The target is a Nif11-like leader peptide family natural product precursor from Treponema primitia: MAMHSAIEFIDRIRRDRSFRIAGYSVNTPEQFSAWIKAAGYNFTAGEIDDAFRVILLKAADEEAAEEIKEIRQWYTLQAQGMRS

The starting design is a minibinder of 71 residues: SEIEEIFRILRILIALFFEELEEEVVRIIREKLAGASPEERKRAIRRAKRAIRQAKHAALKQLKSARRRLQ

Predicted structure:
């Protein structure tokens, strides 16, 4: 259910401002990984990449797609240096 | 530690600033272009959002680079 966990994580970032702000505060990729796991999410690098692809394929319009791309950019910046 | 706390605060402030800026710019565009076609309004909003999000990403990236130089 790891891809499902990645989809839920992305949705939580979209919809929960407090959760999103907590993610902004994280300093290192190790802390970022720990924060994700502490929040109850579990996925590999491949699984979250796949989750972004699926969500983008299903995006209803250009605005929805741009929102997901912005989240992906942020995730990539935070995850830089994480083991795959 | 005091430095790590400062960078944490700066990341939060930058992210919040750009989120609020985006909301305000969209509101202004809707007001100023209320008489424009729906397509003109939609295009202006999309362009503004893209520019603001690009600036946010660039600022956060520069902050990460600055933090690394202090390590």
């Amino acid at each position: 259910m790891a891809m499902h966990s990645a989809i839920e994580f992305i949705d939580r970032i979209r919809r929960d401002r407090s959760f999103r702000i907590a993610g902004y505060s994280v300093n290192t990729p190790e802390q970022f990984s720990a924060w994700i796991k502490a929040a109850g999410y579990n996925f590999t690098a491949g699984e979250i990449d796949d989750a972004f692809r699926v969500i983008l394929l299903k995006a209803a319009d250009e605005e929805a797609a741009e929102e997901i791309k912005e989240i992906r950019q942020w995730y990539t910046l935070q995850a830089q240096g994480m083991r795959s | 530690s005091e430095i790590e706390e400062i960078f944490r605060i700066l990341r939060i402030l930058i992210a919040l600033f750009f989120e609020e800026l985006e909301e305000e710019v969209v509101r202004i565009i809707r007001e100023k272009l209320a008489g424009a076609s729906p397509e003109e309004r939609k295009r202006a909003i999309r362009r503004a959002k893209r520019a603001i999000r690009q600036a946010k990403h660039a600022a956060l990236k520069q902050l990460k680079s600055a933090r690394r130089r202090l390590q």

Two binder helices share the site. Helix 1 lies along target R20, I21, Y24 and S25 and reaches the loop at V26 and N27. Helix 2 sets basic side chains against an acidic stretch of the target, E62, E63, E66 and E70, and continues past Q73 and L77.

All structures and binding effects here are model predictions, and experiments might show otherwise. Each round mutates the reference, the best binder so far, beginning with the starting design.

## Round 1: R53→F

Binder R53, on helix 2, rests against target E70. Relative to the reference, R53→F is predicted to leave complex formation essentially unaffected, and it is not kept.

The ring touches target E70 and Q73, and binder H57 and L60 gain contacts with target L77 and Y24. However, binder E19 loses its hydrogen bond to target Y24, and binder K56 its salt bridge to E70. Added packing may offset the lost polar bonds.

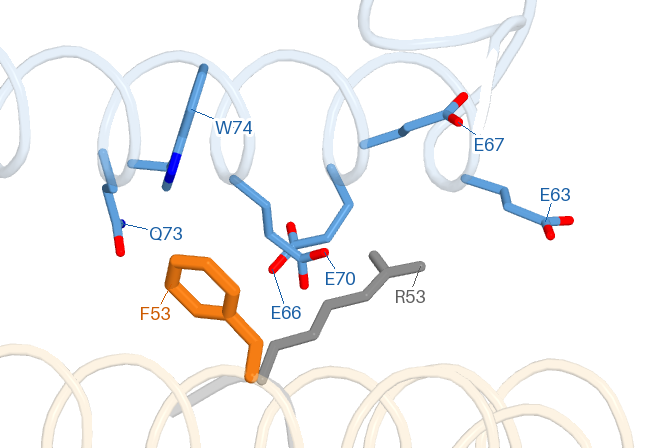
R53→F near target E70 and Q73, with the old side chain gray, the new one orange and target residues blue. Throughout, dashed lines are the polar contacts of just the one model drawn; a bond that most other predictions lack is treated as absent in the text.

## Round 2: R11→K

Binder R11, on helix 1, hydrogen-bonds to target N27 and to the backbone of Y24, S25 and V26. Carrying R11→K, the binder is about unchanged in predicted binding, and the reference stands.

Lysine keeps the bonds to V26 and N27 and lies against S25, while binder E4 and E19 lose hydrogen bonds to target N27 and Y24. The loop seems to accept either positively charged donor.

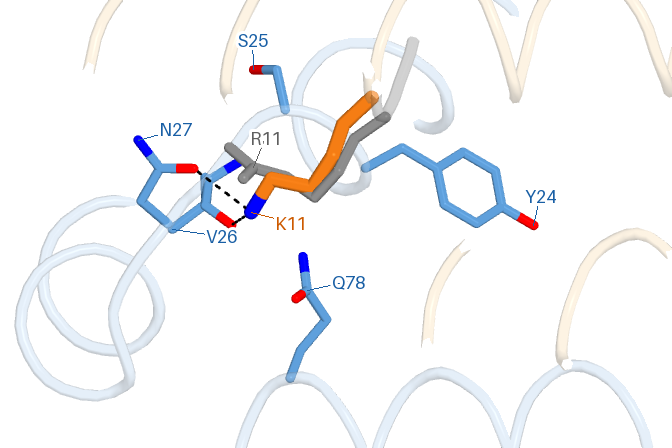
R11→K beside target Y24, S25, V26 and N27.

## Round 3: A15→Q + L16→Q + E19→Y

On helix 1, A15 touches target Y24, L16 touches target I21, and E19 pairs with target R20 and hydrogen-bonds to Y24. Once these mutations are made, the binder is expected to bind more loosely, so they are dropped.

The variant cannot be placed reliably on the target. Putting polar groups at two nonpolar contacts while removing a salt bridge is a plausible cause, but no single mutation can be blamed.

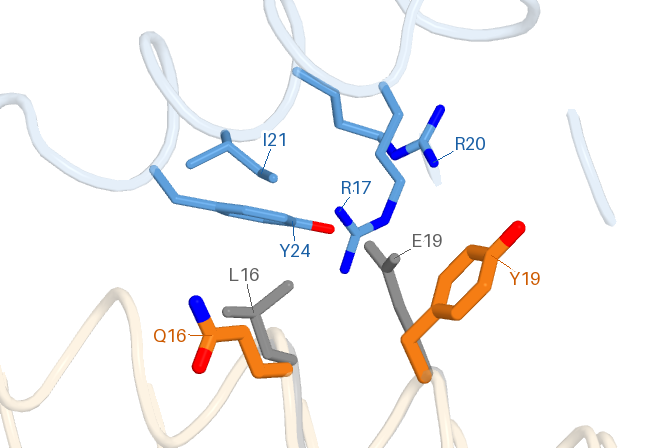
E19→Y and L16→Q laid onto the reference pose, near target R17, R20, I21 and Y24.

## Round 4: F7→Y + R11→K + H57→I

Binder F7 has no steady partner, R11 bonds to the target from Y24 to N27, and H57, on helix 2, touches target Q73. Relative to the reference, the combination is predicted to favor complex formation strongly, and it becomes the new reference.

Y7 now lies against target N27, K11 bonds to N27 and the backbone of Y24 and V26, and I57 reaches target W74 as well as Q73. Among other shifts, binder R53 gains a salt bridge to target E70 and L60 meets Y24, while E19 loses its bond to Y24. Since R11→K alone was neutral, the new packing at 7 or 57 may be responsible, though neither is tested separately.

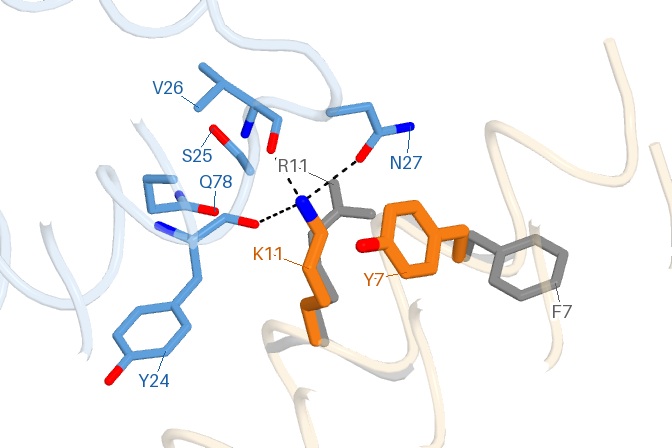
R11→K and F7→Y beside target Y24, S25, V26 and N27.

## Round 5: R67→I

Binder R67, near the end of helix 2, now touches target M82. Carrying R67→I, the binder shows much the same computed binding as the reference, which stays in place.

Isoleucine also touches M82, suggesting that this contact needs only a stretch of hydrocarbon, which either side chain supplies.

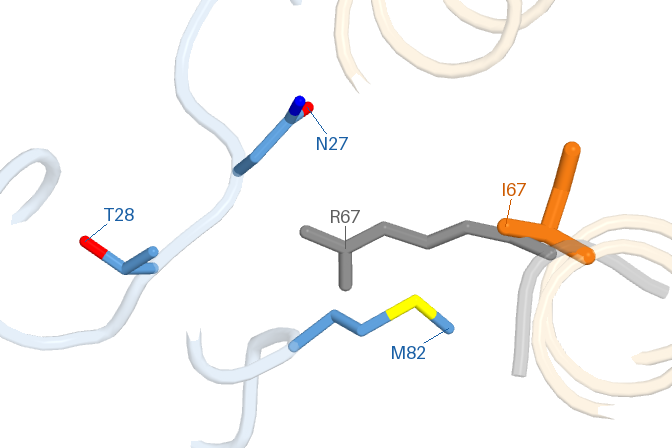
R67→I near target N27, T28 and M82.

## Round 6: K11→W + K49→R + I57→R

Binder K11 bonds to target Y24, V26 and N27, K49 pairs with target E63, and I57 touches target Q73 and W74. With all three replaced, the binder is predicted to bind about as before, and the variant is set aside.

The pose nevertheless shifts. W11 sits against target Q73, W74 and L77, R57 moves to target E66, and R49 has no steady partner. Binder E4 and Y7 leave N27, while Y7 and R8 meet L77. A different set of contacts apparently compensates, so a similar outcome need not mean a similar interface.

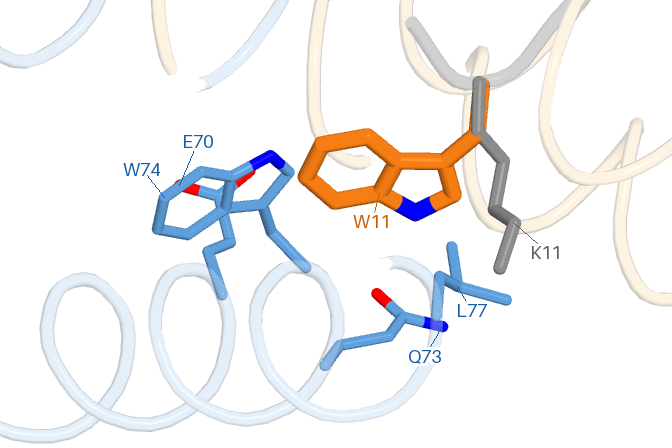
K11→W near target Q73, W74 and L77, with the old binder laid onto the new pose.

## Round 7: R53→F

In the current reference, binder R53 both rests on target E70 and forms a salt bridge with it. Relative to this reference, R53→F is predicted to favor complex formation, and it is carried forward.

The ring again covers E70 and Q73, and binder K56 again loses its salt bridge. This time binder Q54 gains a hydrogen bond to Q73 as I57 leaves that residue, and E19 meets target I21. The same mutation was neutral in round 1, so its value seems to depend on the surroundings created in round 4.

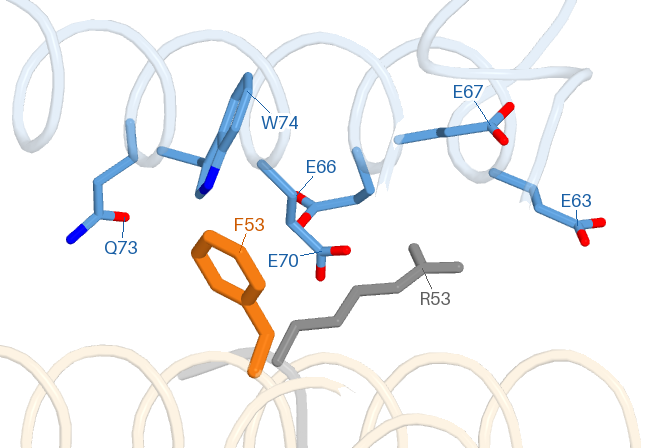
R53→F near target E70, Q73 and W74.

## Round 8: K61→F

Binder K61, on helix 2, leans on target L77. Carrying K61→F, the binder is severely impaired in predicted binding relative to the reference, so lysine stays.

No dependable pose emerges to explain the loss. Phenylalanine might seem a natural partner for leucine, but this position may not accommodate a bulky, rigid ring.

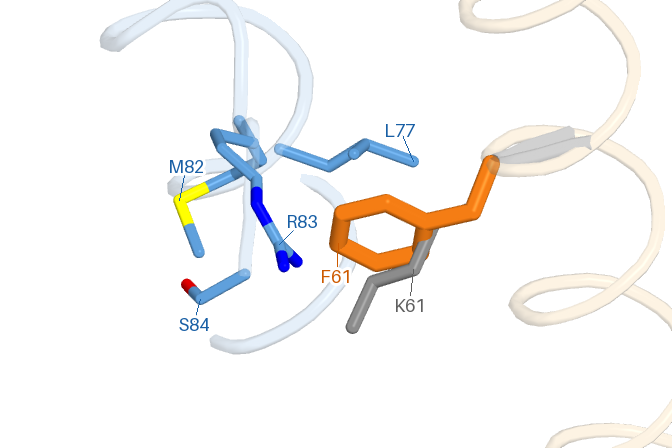
K61→F laid onto the reference pose, near target L77 and M82.

## Round 9: L16→A

Binder L16 makes a hydrophobic contact with target I21. Once it is shortened to alanine, the binder is expected to hold the target more loosely, and leucine is retained.

A16 hardly reaches I21, and binder I12 loses its contact with target Y24. Leucine's length probably fills this nonpolar patch and helps seat the neighboring turn of helix 1.

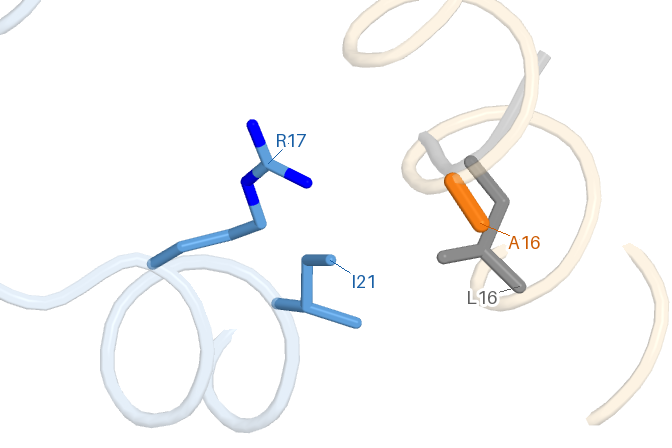
L16→A beside target R17 and I21.

## Round 10: F53→I + L60→Y + K61→G

Along helix 2, F53 covers target E70 and Q73, L60 touches target Y24 and L77, and K61 also meets L77. Relative to the reference, this set is predicted to disfavor complex formation strongly, and it is discarded.

The variant's placement is too uncertain to give contacts. Loss of the ring at 53, crowding at 60 and a helix-weakening glycine at 61 could each contribute.

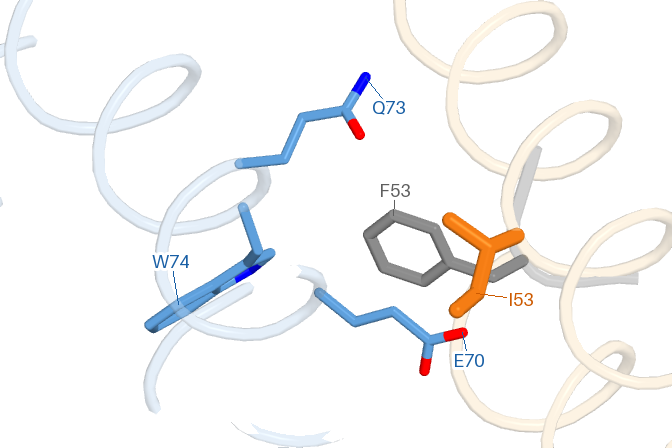
F53→I laid onto the reference pose, near target E70, Q73 and W74.

## Round 11: K61→E

This mutation reverses the charge of binder K61, which lies against target L77. Carrying K61→E, the binder is roughly unchanged in modelled binding, and the reference keeps lysine.

Glutamate only grazes target L77 and M82. Neither positive charge nor close packing seems essential here, so the loss in round 8 more likely came from adding phenylalanine than from removing lysine.

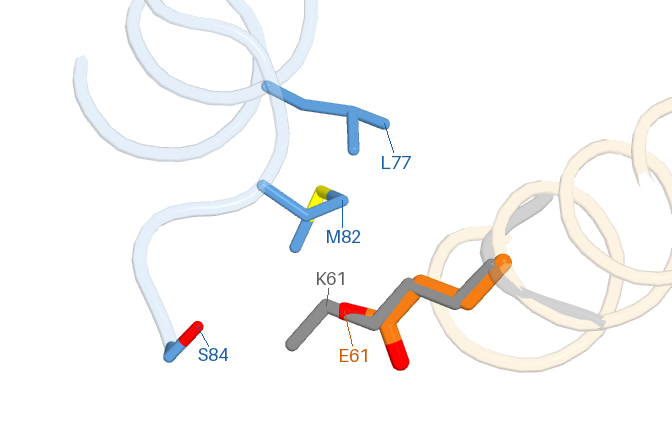
K61→E near target L77, M82 and S84.

## Round 12: Q54→R

Binder Q54, on helix 2, hydrogen-bonds to target Q73. Once arginine takes its place, the binder is predicted to bind far more loosely, and the mutation is rejected.

R54 finds no lasting partner, and binder I12 loses its contact with target Y24. A glutamine amide can both donate and accept hydrogen bonds, and it may suit Q73 in a way that the longer, charged arginine cannot.

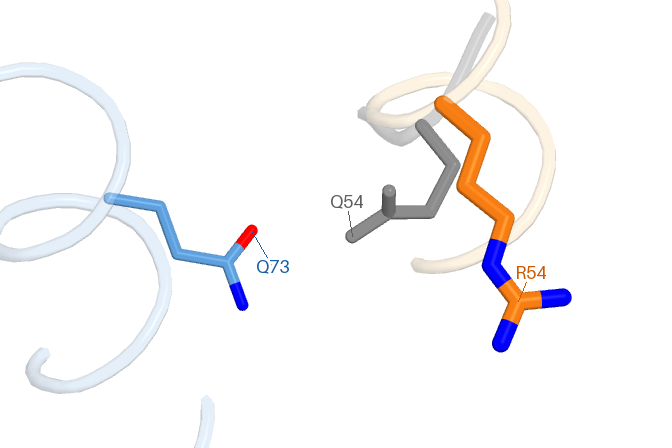
Q54→R beside target Q73.

## Round 13: E22→R

Binder E22, on helix 1, makes no consistent contact with the target. Relative to the reference, E22→R is computed to favor complex formation, and the variant becomes the reference.

R22 forms a salt bridge with target E70, and binder I12 gains a contact with target I21. The reversal probably helps by replacing a like charge near the acidic stretch with a partner for E70, whose salt bridges to helix 2 were lost in round 7.

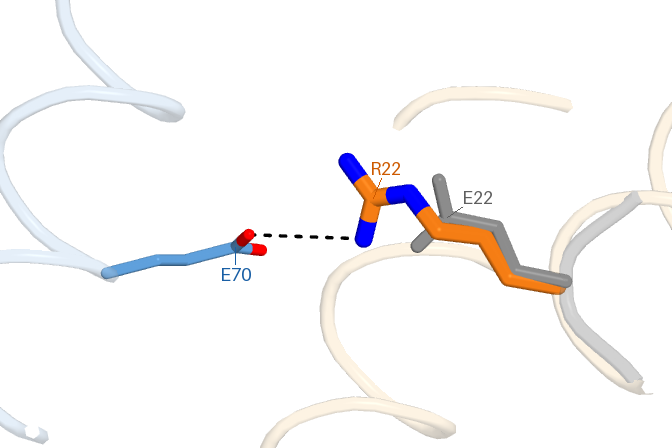
E22→R beside target E70.

## Round 14: R22→Y + R46→L + F53→M

Binder R22 pairs with target E70, R46 pairs with target E62 and touches E66, and F53 covers E70 and Q73. Carrying all three mutations, the binder is greatly impaired in predicted binding, and the reference stands.

Y22 only brushes target E63, L46 lies against E62, E63 and E66 without balancing their charge, and M53 touches E70 alone. Binder Q54 also loses its bond to Q73. New salt bridges from binder R50 to E62 and K56 to E70 apparently fail to compensate, though each mutation's share is unknown.

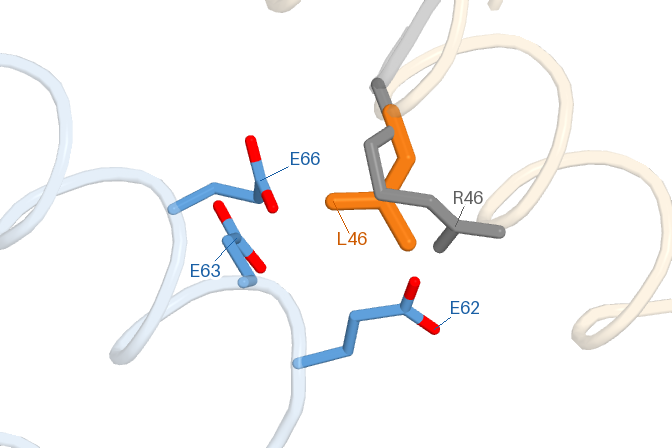
R46→L among target E62, E63 and E66.

## Round 15: K64→R

Binder K64, late in helix 2, now only skims target L77 and G81. With arginine in its place, the binder is expected to bind much as before, and the mutation is not kept.

R64 adds a hydrogen bond to the backbone of target M82. Near the edge of the site, such a bond may be worth little more than the bonds to water that it replaces.

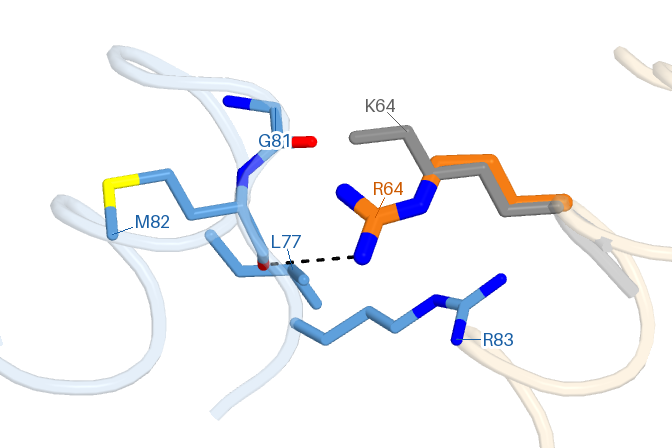
K64→R near target L77, G81 and M82.

## Round 16: E19→K

Binder E19 forms a salt bridge with target R20 and touches I21. Relative to the reference, E19→K is predicted to disfavor complex formation sharply, so glutamate remains.

No trustworthy pose is found. A likely cause is that lysine turns the attraction to R20 into repulsion, consistent with the loss in round 3, which also removed this glutamate.

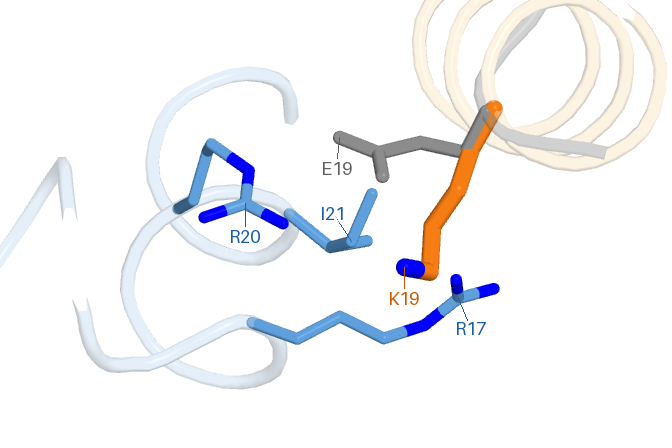
E19→K laid onto the reference pose, near target R17, R20 and I21.

## What the target asks of a binder

The best design, from round 13, carries F7→Y + R11→K + E22→R + R53→F + H57→I and is predicted to bind far better than the start, with a confidently modelled interface. Its sequence is: SEIEEIYRILKILIALFFEELREEVVRIIREKLAGASPEERKRAIRRAKRAIFQAKIAALKQLKSARRRLQ

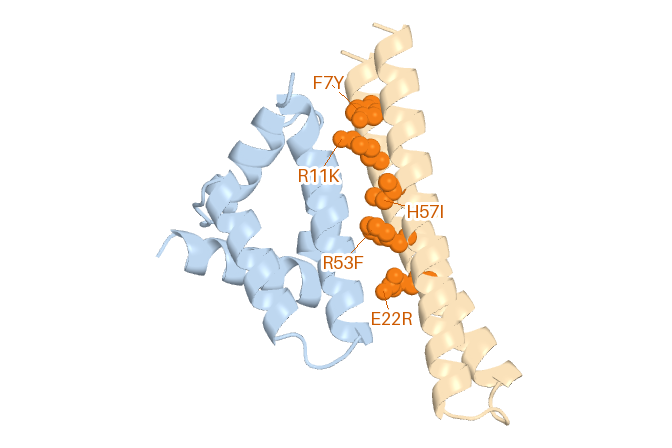
The whole final complex, with the target pale blue, the binder pale orange and the side chains that differ from the start as orange spheres.

The predictions favor a nonpolar center, with binder I12, A15, L16 and L60 covering target I21, Y24 and L77, and with leucine preferred to alanine at 16. At the target loop around N27, they favor hydrogen bonds from binder E4 and a basic residue at 11. Binder Y7 and I57 are supported only as part of a group, and I57 has no steady contact in the final complex.

Charge is best matched locally. An acid at binder position 19 suits target R20, while arginine just one turn away, at 22, suits target E70. Basic residues at binder 46, 49 and 50 pair with target E62, E63 and E66. Beside target Q73, the favored arrangement is phenylalanine at 53, given the round 4 mutations, and glutamine at 54.

The changes to avoid, on these predictions, are lysine at 19, arginine at 54, phenylalanine at 61 and a shortened side chain at 16. Toward the end of helix 2, glutamate at 61, arginine at 64 and isoleucine at 67 are each tolerated but bring no clear predicted gain.